# Editing a minibinder against pyrrolidone-carboxylate peptidase

The target was pyrrolidone-carboxylate peptidase from Bacillota.

Target sequence: MKILVTGFDPFAGAQQNPAWEAVSRLPQQLGRATIVSLQVPTIFNRSAAIVHAAIQRERPDVVVSVGQAGGRSALSLERVAINLDDARIADNAGQAPHDQPIQLAGATAYFTQLPVKAMRTAIRQAGVPAQLSTTAGIFVCNHLMYQVQYQRATEFSTLKAGFIHIPYLPSQVVDRPGVPSLALTEAVKGLTAALSVL

Starting binder sequence: GLFEELLKRGMKEADELKEKVKKFIKNKEKIELNEDLREDLEELKELKKEIEKMSKNGDYNIEFFEYLAKFLATAEYIIEELKR

Predicted starting complex, target first:
Amino acid sequence: MKILVTGFDPFAGAQQNPAWEAVSRLPQQLGRATIVSLQVPTIFNRSAAIVHAAIQRERPDVVVSVGQAGGRSALSLERVAINLDDARIADNAGQAPHDQPIQLAGATAYFTQLPVKAMRTAIRQAGVPAQLSTTAGIFVCNHLMYQVQYQRATEFSTLKAGFIHIPYLPSQVVDRPGVPSLALTEAVKGLTAALSVL
Amino acid sequence: GLFEELLKRGMKEADELKEKVKKFIKNKEKIELNEDLREDLEELKELKKEIEKMSKNGDYNIEFFEYLAKFLATAEYIIEELKR
Repeated sequence: MKILVTGFDPFAGAQQNPAWEAVSRLPQQLGRATIVSLQVPTIFNRSAAIVHAAIQRERPDVVVSVGQAGGRSALSLERVAINLDDARIADNAGQAPHDQPIQLAGATAYFTQLPVKAMRTAIRQAGVPAQLSTTAGIFVCNHLMYQVQYQRATEFSTLKAGFIHIPYLPSQVVDRPGVPSLALTEAVKGLTAALSVL
Repeated sequence: GLFEELLKRGMKEADELKEKVKKFIKNKEKIELNEDLREDLEELKELKKEIEKMSKNGDYNIEFFEYLAKFLATAEYIIEELKR
């Protein structure tokens, strides 16, 4: 089994993104699974094009995309991607789409193929907080999740795909008391546990 | 615009899926509902309630679209699980 795991680059002036920091530290082999890690730009459409090319090149069985969700205290296993871009800030290329469908011909929403309830159990058993979520937002994270689901639905019928959000790292919130975070070692441990279910 | 077209399409889909879900739920008396599926059905009921509330208030905005999208995806997932 081959798992393609993607993590977003830093954005909005940040020096790091917990998604890429955690993804880049995953083992290259996990049981019988080969893990291929890929950094993707925090850019509408271009992120999806890069993943599309990686799916064609690597022929993975599963794609797990990883992004940052500030304000959360747990790894979040996203259940739903919705067909809408509505950005409150610009992406790394200066784009801020409003009220725009992601794919005119696509479904209103797509549901994850990841075994999110088993993943939540595995992450929690490893001692890391985990939750299910039905809101990946309407920025680049939801956009990529939706686009990969669209690619699956229209081109890669045997592919399984989904999305995991990671909290801030403690270093990102040292001056913001009360804002939740998760240590990088815990995020890596949680992601590894989630992937071991596949 | 394009958003209004997506919204109208989603609302029509939701009406159709509401009837499909009701049909499949009727047959569950002969099959014990597992805990995971029960949780998903409860989520669907809550989503339906929020959609109906916003529709009654005429609140056809991005938040309404978000609830509508979640409902559609969850309903389709439940139907597929019940077919197994």

Nothing here was measured; every structure and every effect on binding is a computed prediction.

## The contact faces of helices 1 and 3

Trial 1 applied F3V+E39Q to the starting binder, the first parent. Binder Phe3, in helix 1, rested against target Leu84 and Asp99, while binder Glu39, in helix 2, formed a salt bridge with target Lys117. Computed binding went down, and the parent was kept. Val3 reached only target Asp99, Gln39 had no stable partner, and binder Asp36 also let go of the lysine. Lost nonpolar surface, lost charge or both could have been responsible.

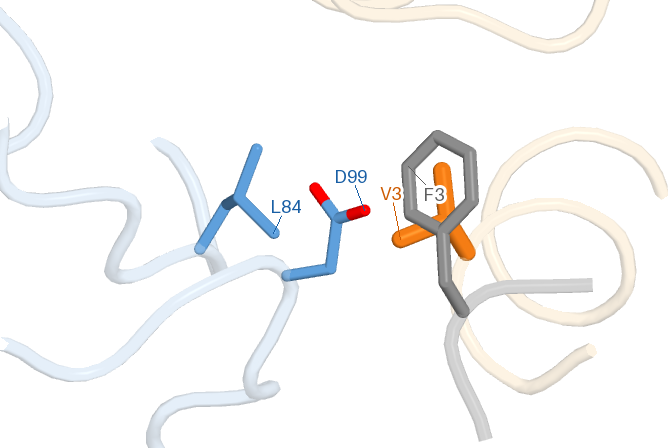
F3V is shown with the old side chain in gray, the new one in orange, and target Leu84 and Asp99 in blue. Each close-up shows one of several predicted models, with close polar atoms joined by dashes; only those that persist from model to model count as bonds in the text.

Trial 2 tested L6A+E29G. Binder Leu6, in helix 1, lay against target Pro101, and binder Glu29 sat in a loop with no lasting target contact. Predicted affinity was much lower, and the pair was discarded. Ala6 only grazed the proline, and Gly29 gained no partner. Alanine offers less packing surface and glycine can loosen a loop, but the trial did not separate these effects.

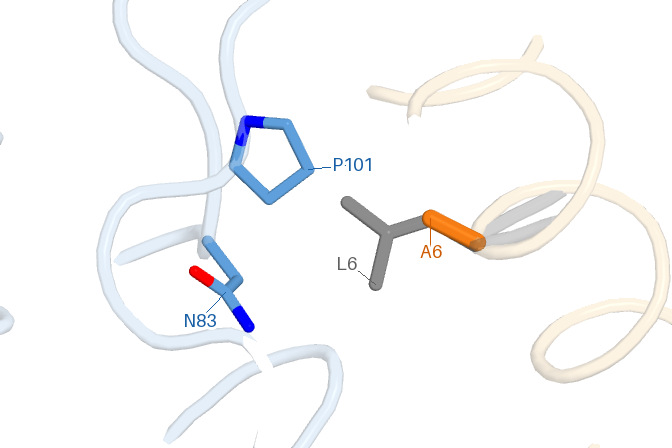
L6A is shown beside target Asn83 and Pro101.

Trial 3 changed helix 3 with F65P+L72V+Y77L. Binder Phe65 covered target Ile82, Asn83, Leu84 and Thr108; binder Leu72 and Tyr77 met target Thr108 and Phe111, respectively. Computed binding fell sharply, so the parent stayed. The variant could not be placed reliably on the target. Proline lacks the backbone NH that a helix needs and may have distorted this one, although all three edits also removed bulk.

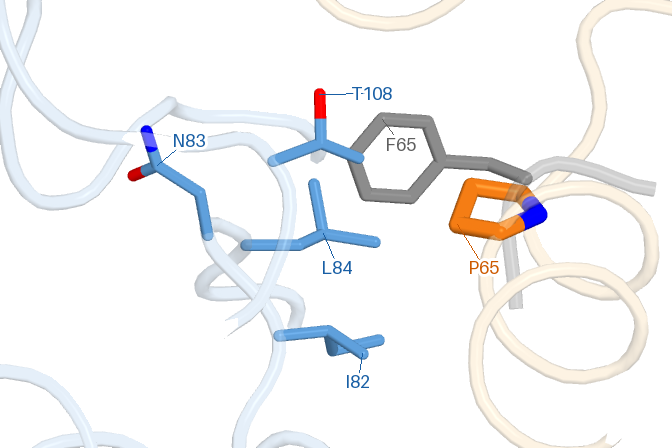
F65P is shown with target Ile82, Asn83, Leu84 and Thr108.

## The acidic face of helix 2 and the neighboring helices

Trial 4 made the single edit D40N. Binder Asp40, in helix 2, formed salt bridges with target Arg79 and Lys117. The edit was expected to hurt greatly and was rejected. Asn40 kept just a hydrogen bond to the arginine, and the backbone of binder Asp36 lost its hydrogen bond to the lysine. Because asparagine is nearly the size of aspartate, the missing negative charge was the likely cause.

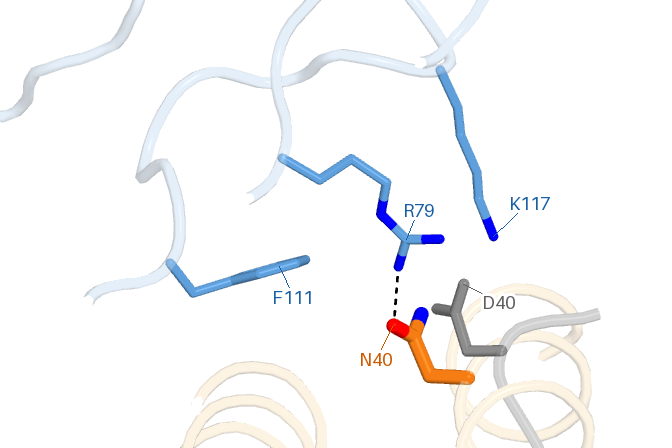
D40N is shown near target Arg79, Phe111 and Lys117.

Trial 5 combined R9H+F65L. Binder Arg9, in helix 1, hydrogen-bonded to the backbone of target loop residues Leu104 and Gly106, and binder Phe65 lay across target Ile82, Asn83, Leu84 and Thr108. Predicted affinity was far lower, and neither edit was kept. The binder shifted, with His9 only brushing target Thr108 and Leu65 retaining target Ile82 and Leu84. The smaller side chains probably could not span the original sites.

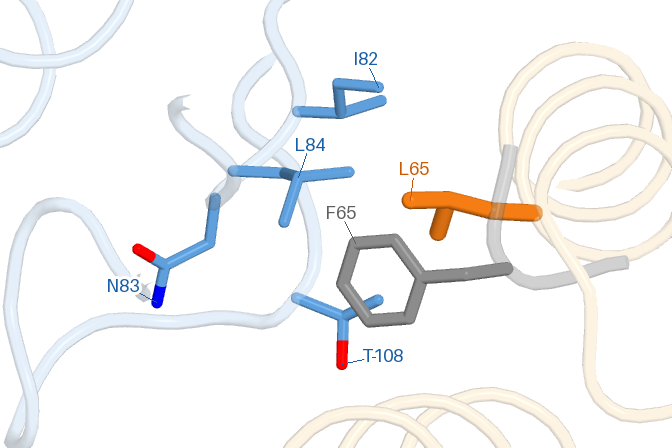
F65L is shown against target Ile82, Asn83, Leu84 and Thr108.

Trial 6 introduced D36E+D40S. Binder Asp36 leaned on target Lys117 and hydrogen-bonded to it through the backbone, while binder Asp40 paired with target Arg79 and Lys117. Computed binding went down steeply, leaving the parent in place. Glu36 formed a salt bridge with the lysine, but binder Glu39 lost its own and Ser40 had no steady partner. A carboxylate at position 36 apparently could not stand in for one at 40.

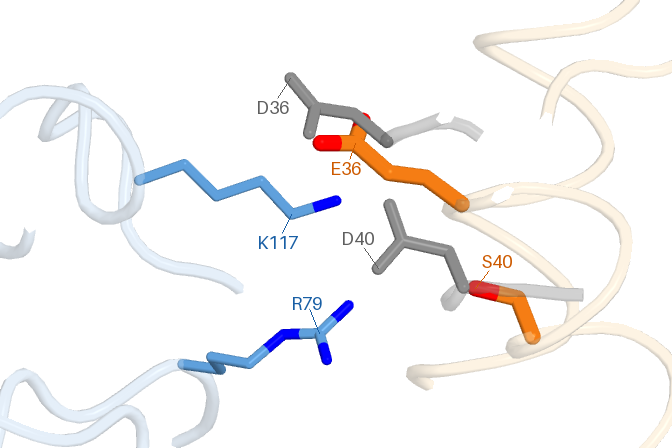
D36E+D40S is shown with target Arg79 and Lys117.

Trial 7 tested D40E+E66P+Y77W. Binder Asp40 bridged target Arg79 and Lys117, and binder Glu66 and Tyr77 touched target Ile82 and Phe111, respectively. The combination was expected to hurt badly and was dropped. Glu40 preserved the salt bridges, Pro66 lost contact, and Trp77 lay against target Lys117, whose polar bonds to binder Asp36 and Glu39 disappeared. Proline within helix 3 and crowding around the lysine were both plausible causes.

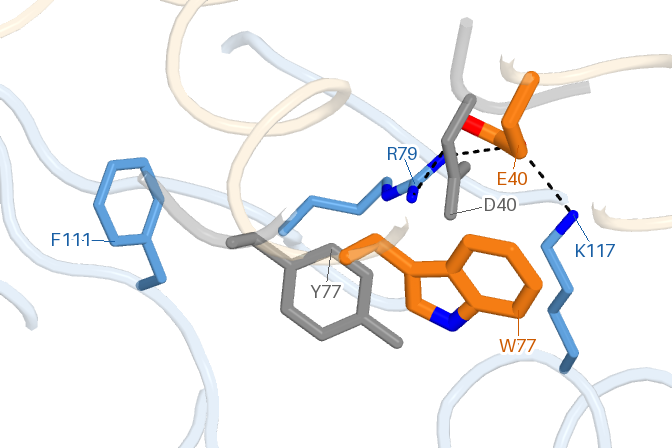
D40E+Y77W is shown around target Arg79, Phe111 and Lys117.

Trial 8 made D36W alone, replacing the binder aspartate that rested on target Lys117. Predicted affinity was much lower, and the aspartate stayed. Trp36 kept the packing and the backbone hydrogen bond, but binder Glu39 lost its salt bridge, and binder Tyr77 left target Phe111 for the lysine. The large, uncharged ring seemed to disturb its neighbors' contacts even while preserving its own.

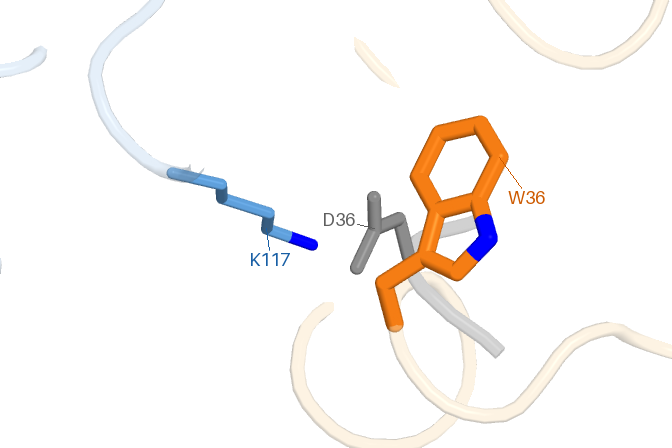
D36W is shown next to target Lys117.

## The C-terminal end of helix 3

Trial 9 tested Y77H, where the binder tyrosine lay against target Phe111. Computed binding went up, and this variant became the parent. His77 met the same phenylalanine, so the contacts did not explain the gain. A smaller aromatic ring may simply have fitted more easily.

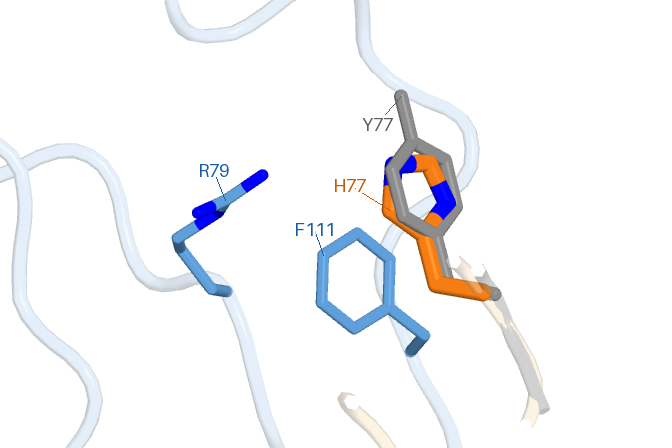
Y77H is shown beside target Arg79 and Phe111.

Trial 10 made K83R, at a binder lysine with no lasting target contact. Predicted affinity was essentially unchanged, and the edit was not carried forward. Arg83 also found no partner, consistent with a charge-preserving swap outside the interface.

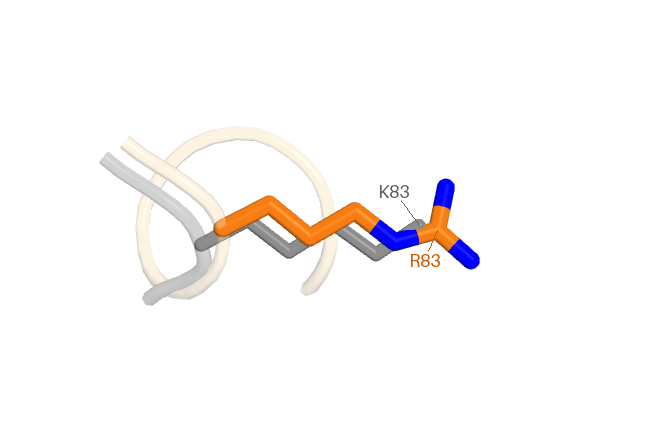
K83R is shown with no target residue near enough to draw.

## Polar and nonpolar contacts across the helices

Trial 11 combined D36I+E39T+F65Y. In this parent, binder Asp36 and Glu39 formed salt bridges with target Lys117, and binder Phe65 still covered the target patch around Ile82. Computed binding dropped a long way, and the parent was retained. Ile36 lost the lysine and Thr39 scarcely reached it. Tyr65 hydrogen-bonded to the backbone of target Asn83 but left target Ile82. That new bond probably could not offset the lost charges and packing.

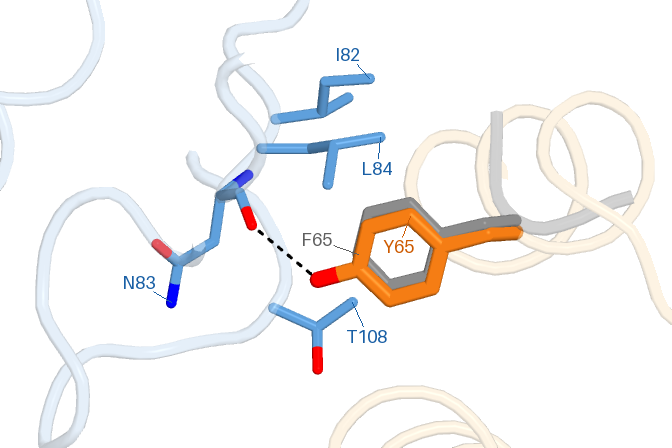
F65Y is shown among target Ile82, Asn83, Leu84 and Thr108.

Trial 12 introduced R9M+D40L+A69H. Binder Arg9 held the target backbone at Leu104 and Gly106, binder Asp40 paired with target Arg79 and Lys117, and binder Ala69, in helix 3, sat against target Ile82. Predicted affinity was far lower, and the set was rejected. No dependable binding geometry emerged. Removing charged groups and placing a ring where a methyl group had fitted could each have contributed.

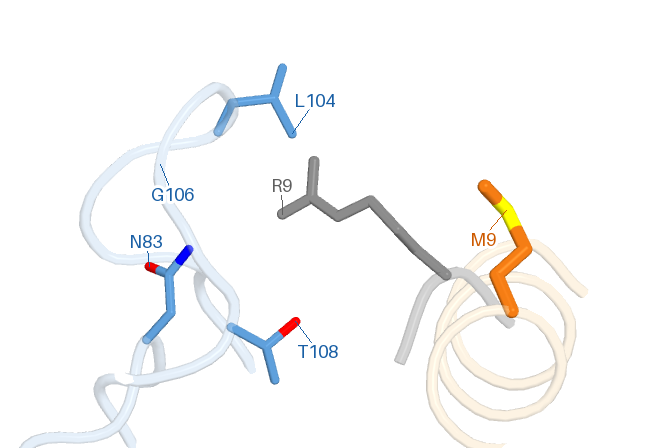
R9M is shown overlaid on the parent's pose, near target Asn83, Leu104, Gly106 and Thr108.

Trial 13 tested L6Y+E13R+E39F. In helix 1, binder Leu6 touched target Pro101 and binder Glu13 hydrogen-bonded to target Thr108; in helix 2, Glu39 paired with target Lys117. The edits were expected to hurt severely and were discarded. Tyr6 added hydrogen bonds to the target backbone at Gln103 and Leu104, and Phe39 lay against target Lys117 and Leu132. However, Arg13 had no stable partner and binder Arg9 lost its hold on the target loop. The new contacts seemed worth less than those they displaced.

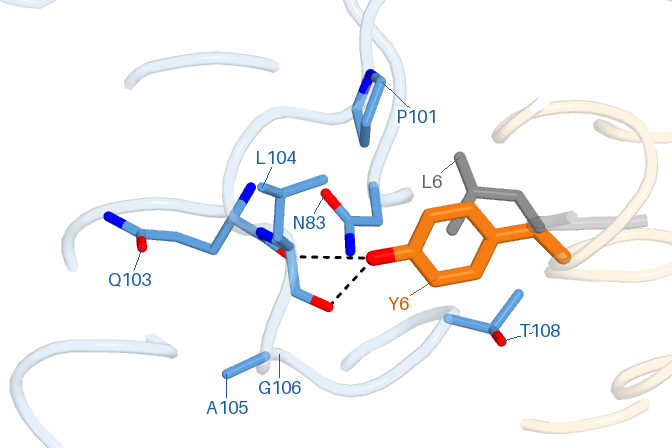
L6Y is shown along the target loop containing Pro101, Gln103, Leu104 and Gly106.

Trial 14 made F3N+R9L. Binder Phe3 rested on target Leu84 and Asp99, and binder Arg9 bonded to the backbone of target Leu104 and Gly106. Computed binding went down greatly, so the parent stood. Neither new residue held the target, and binder Leu2, Leu6 and Glu13 lost contacts too. Although binder Glu43 gained a salt bridge with target Arg79, helix 1 appeared to have lost its anchoring.

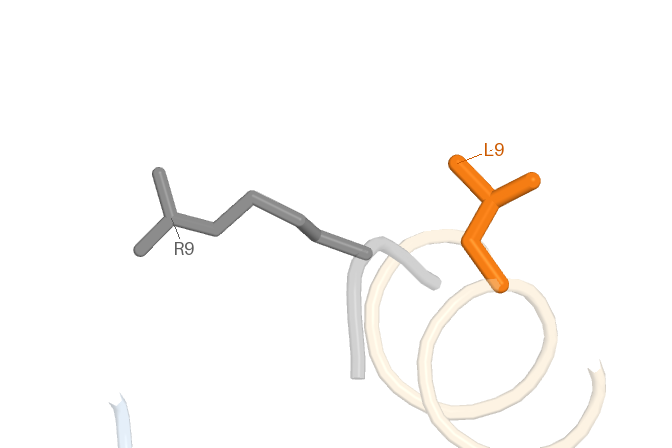
R9L is shown with the parent overlaid on the new pose and no target residue close enough to draw.

## The middle of helix 3 and its surroundings

Trial 15 combined K70Q+T74V. Binder Lys70 lay against target Thr134 and Thr135, while binder Thr74 only grazed target Phe111. Predicted affinity was higher, and both edits joined Y77H in the parent. Gln70 hydrogen-bonded to the backbone of target Thr134, and Val74 lightly touched target Val80 and Phe111. Binder Glu43 engaged target Arg79 and Thr134, and binder Glu66 reached target Ile138. Removing a positive charge near the arginine may have helped, as may valine's nonpolar surface, but neither edit was tested alone.

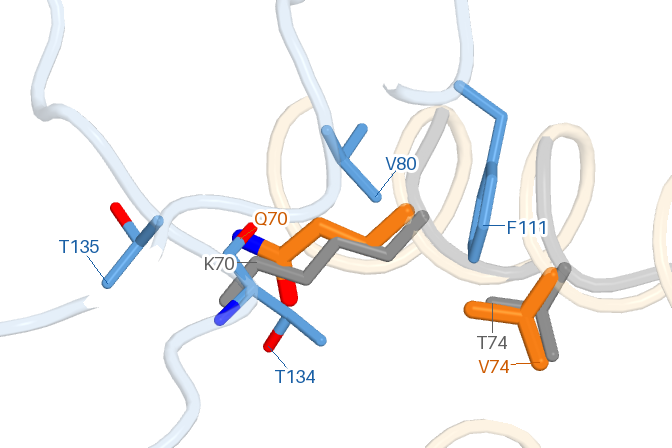
K70Q+T74V is shown with target Val80, Phe111, Thr134 and Thr135.

Trial 16 introduced F65S+H77A. Binder Phe65 covered target Ile82, Leu84 and Thr108, and binder His77 met target Phe111. Computed binding fell steeply, and the pair was rejected. The variant had no trustworthy position on the target. Losing both rings probably left helix 3 with too little packing surface.

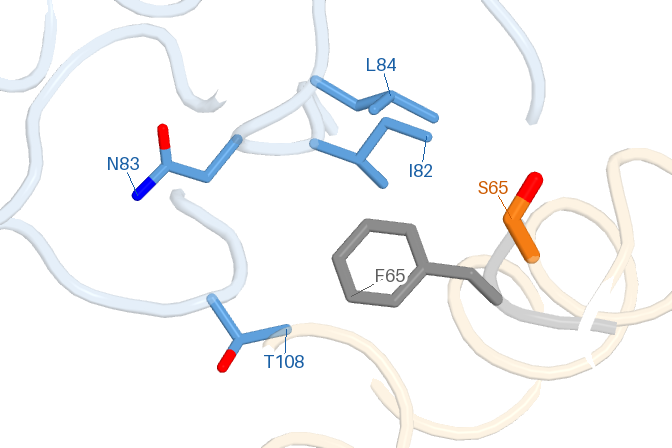
F65S is shown near target Ile82, Asn83, Leu84 and Thr108.

Trial 17 tested G1S+L6A+L72I. Binder Gly1, at the N terminus, had no steady partner, while binder Leu6 and Leu72 touched target Pro101 and Thr108, respectively. The set was expected to help and was kept. Ser1 remained free, Ala6 only brushed the proline, and Ile72 still met the threonine, so the contacts offered no clear explanation. L6A had also appeared in trial 2, which suggested that the loss there arose from E29G or depended on the surrounding sequence.

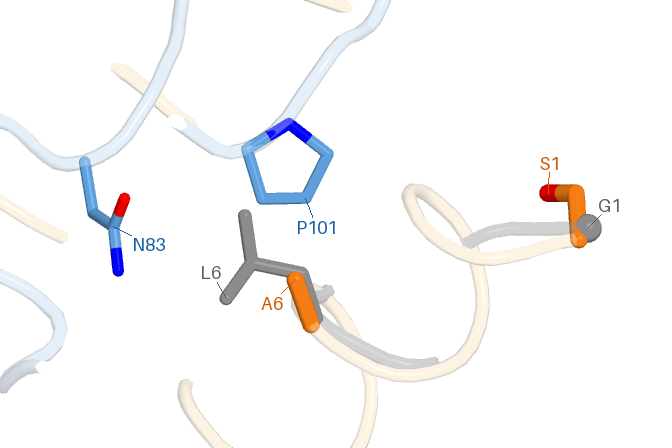
G1S+L6A is shown with target Asn83 and Pro101.

## The whole interface

The best design carried G1S+L6A+K70Q+L72I+T74V+Y77H, and its predicted affinity was much higher than that of the starting binder, with a confidently modelled interface.

Final binder sequence: SLFEEALKRGMKEADELKEKVKKFIKNKEKIELNEDLREDLEELKELKKEIEKMSKNGDYNIEFFEYLAQFIAVAEHIIEELKR

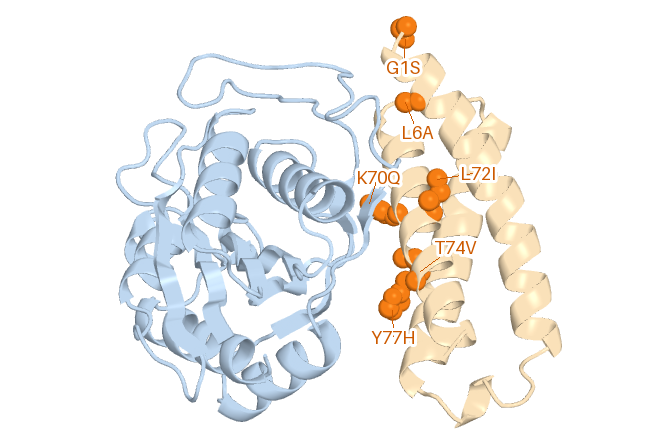
The final complex is shown with the target in pale blue, the binder in pale orange, and side chains that differ from the start as orange spheres.

The predictions favored an acidic face on binder helix 2, with Asp36, Glu39, Asp40 and Glu43 opposite target Arg79 and Lys117. The evidence was most direct at position 40, where even the matching amide was costly, and at position 36, where tryptophan was.

On helix 3, they favored binder Phe65 across target Ile82, Leu84 and Thr108, supported by binder Ile62, the small Ala69 and Ala73, and an aliphatic residue at 72. Histidine was preferred to tyrosine at 77, against target Phe111, and neutral Gln70 with nonpolar Val74 was favored as a pair. On helix 1, the preferred designs kept hydrophobic Leu2 and Phe3, along with Arg9 and Glu13 for hydrogen bonds to the target loop at Gly106 and Thr108.

The predictions disfavored neutralizing the acidic face, placing proline in helix 3, and replacing binder Phe3, Arg9 or Phe65, although most of that evidence came from combined edits. New contacts were a poor trade when they displaced the existing salt bridges or the hydrogen bonds to the target's backbone.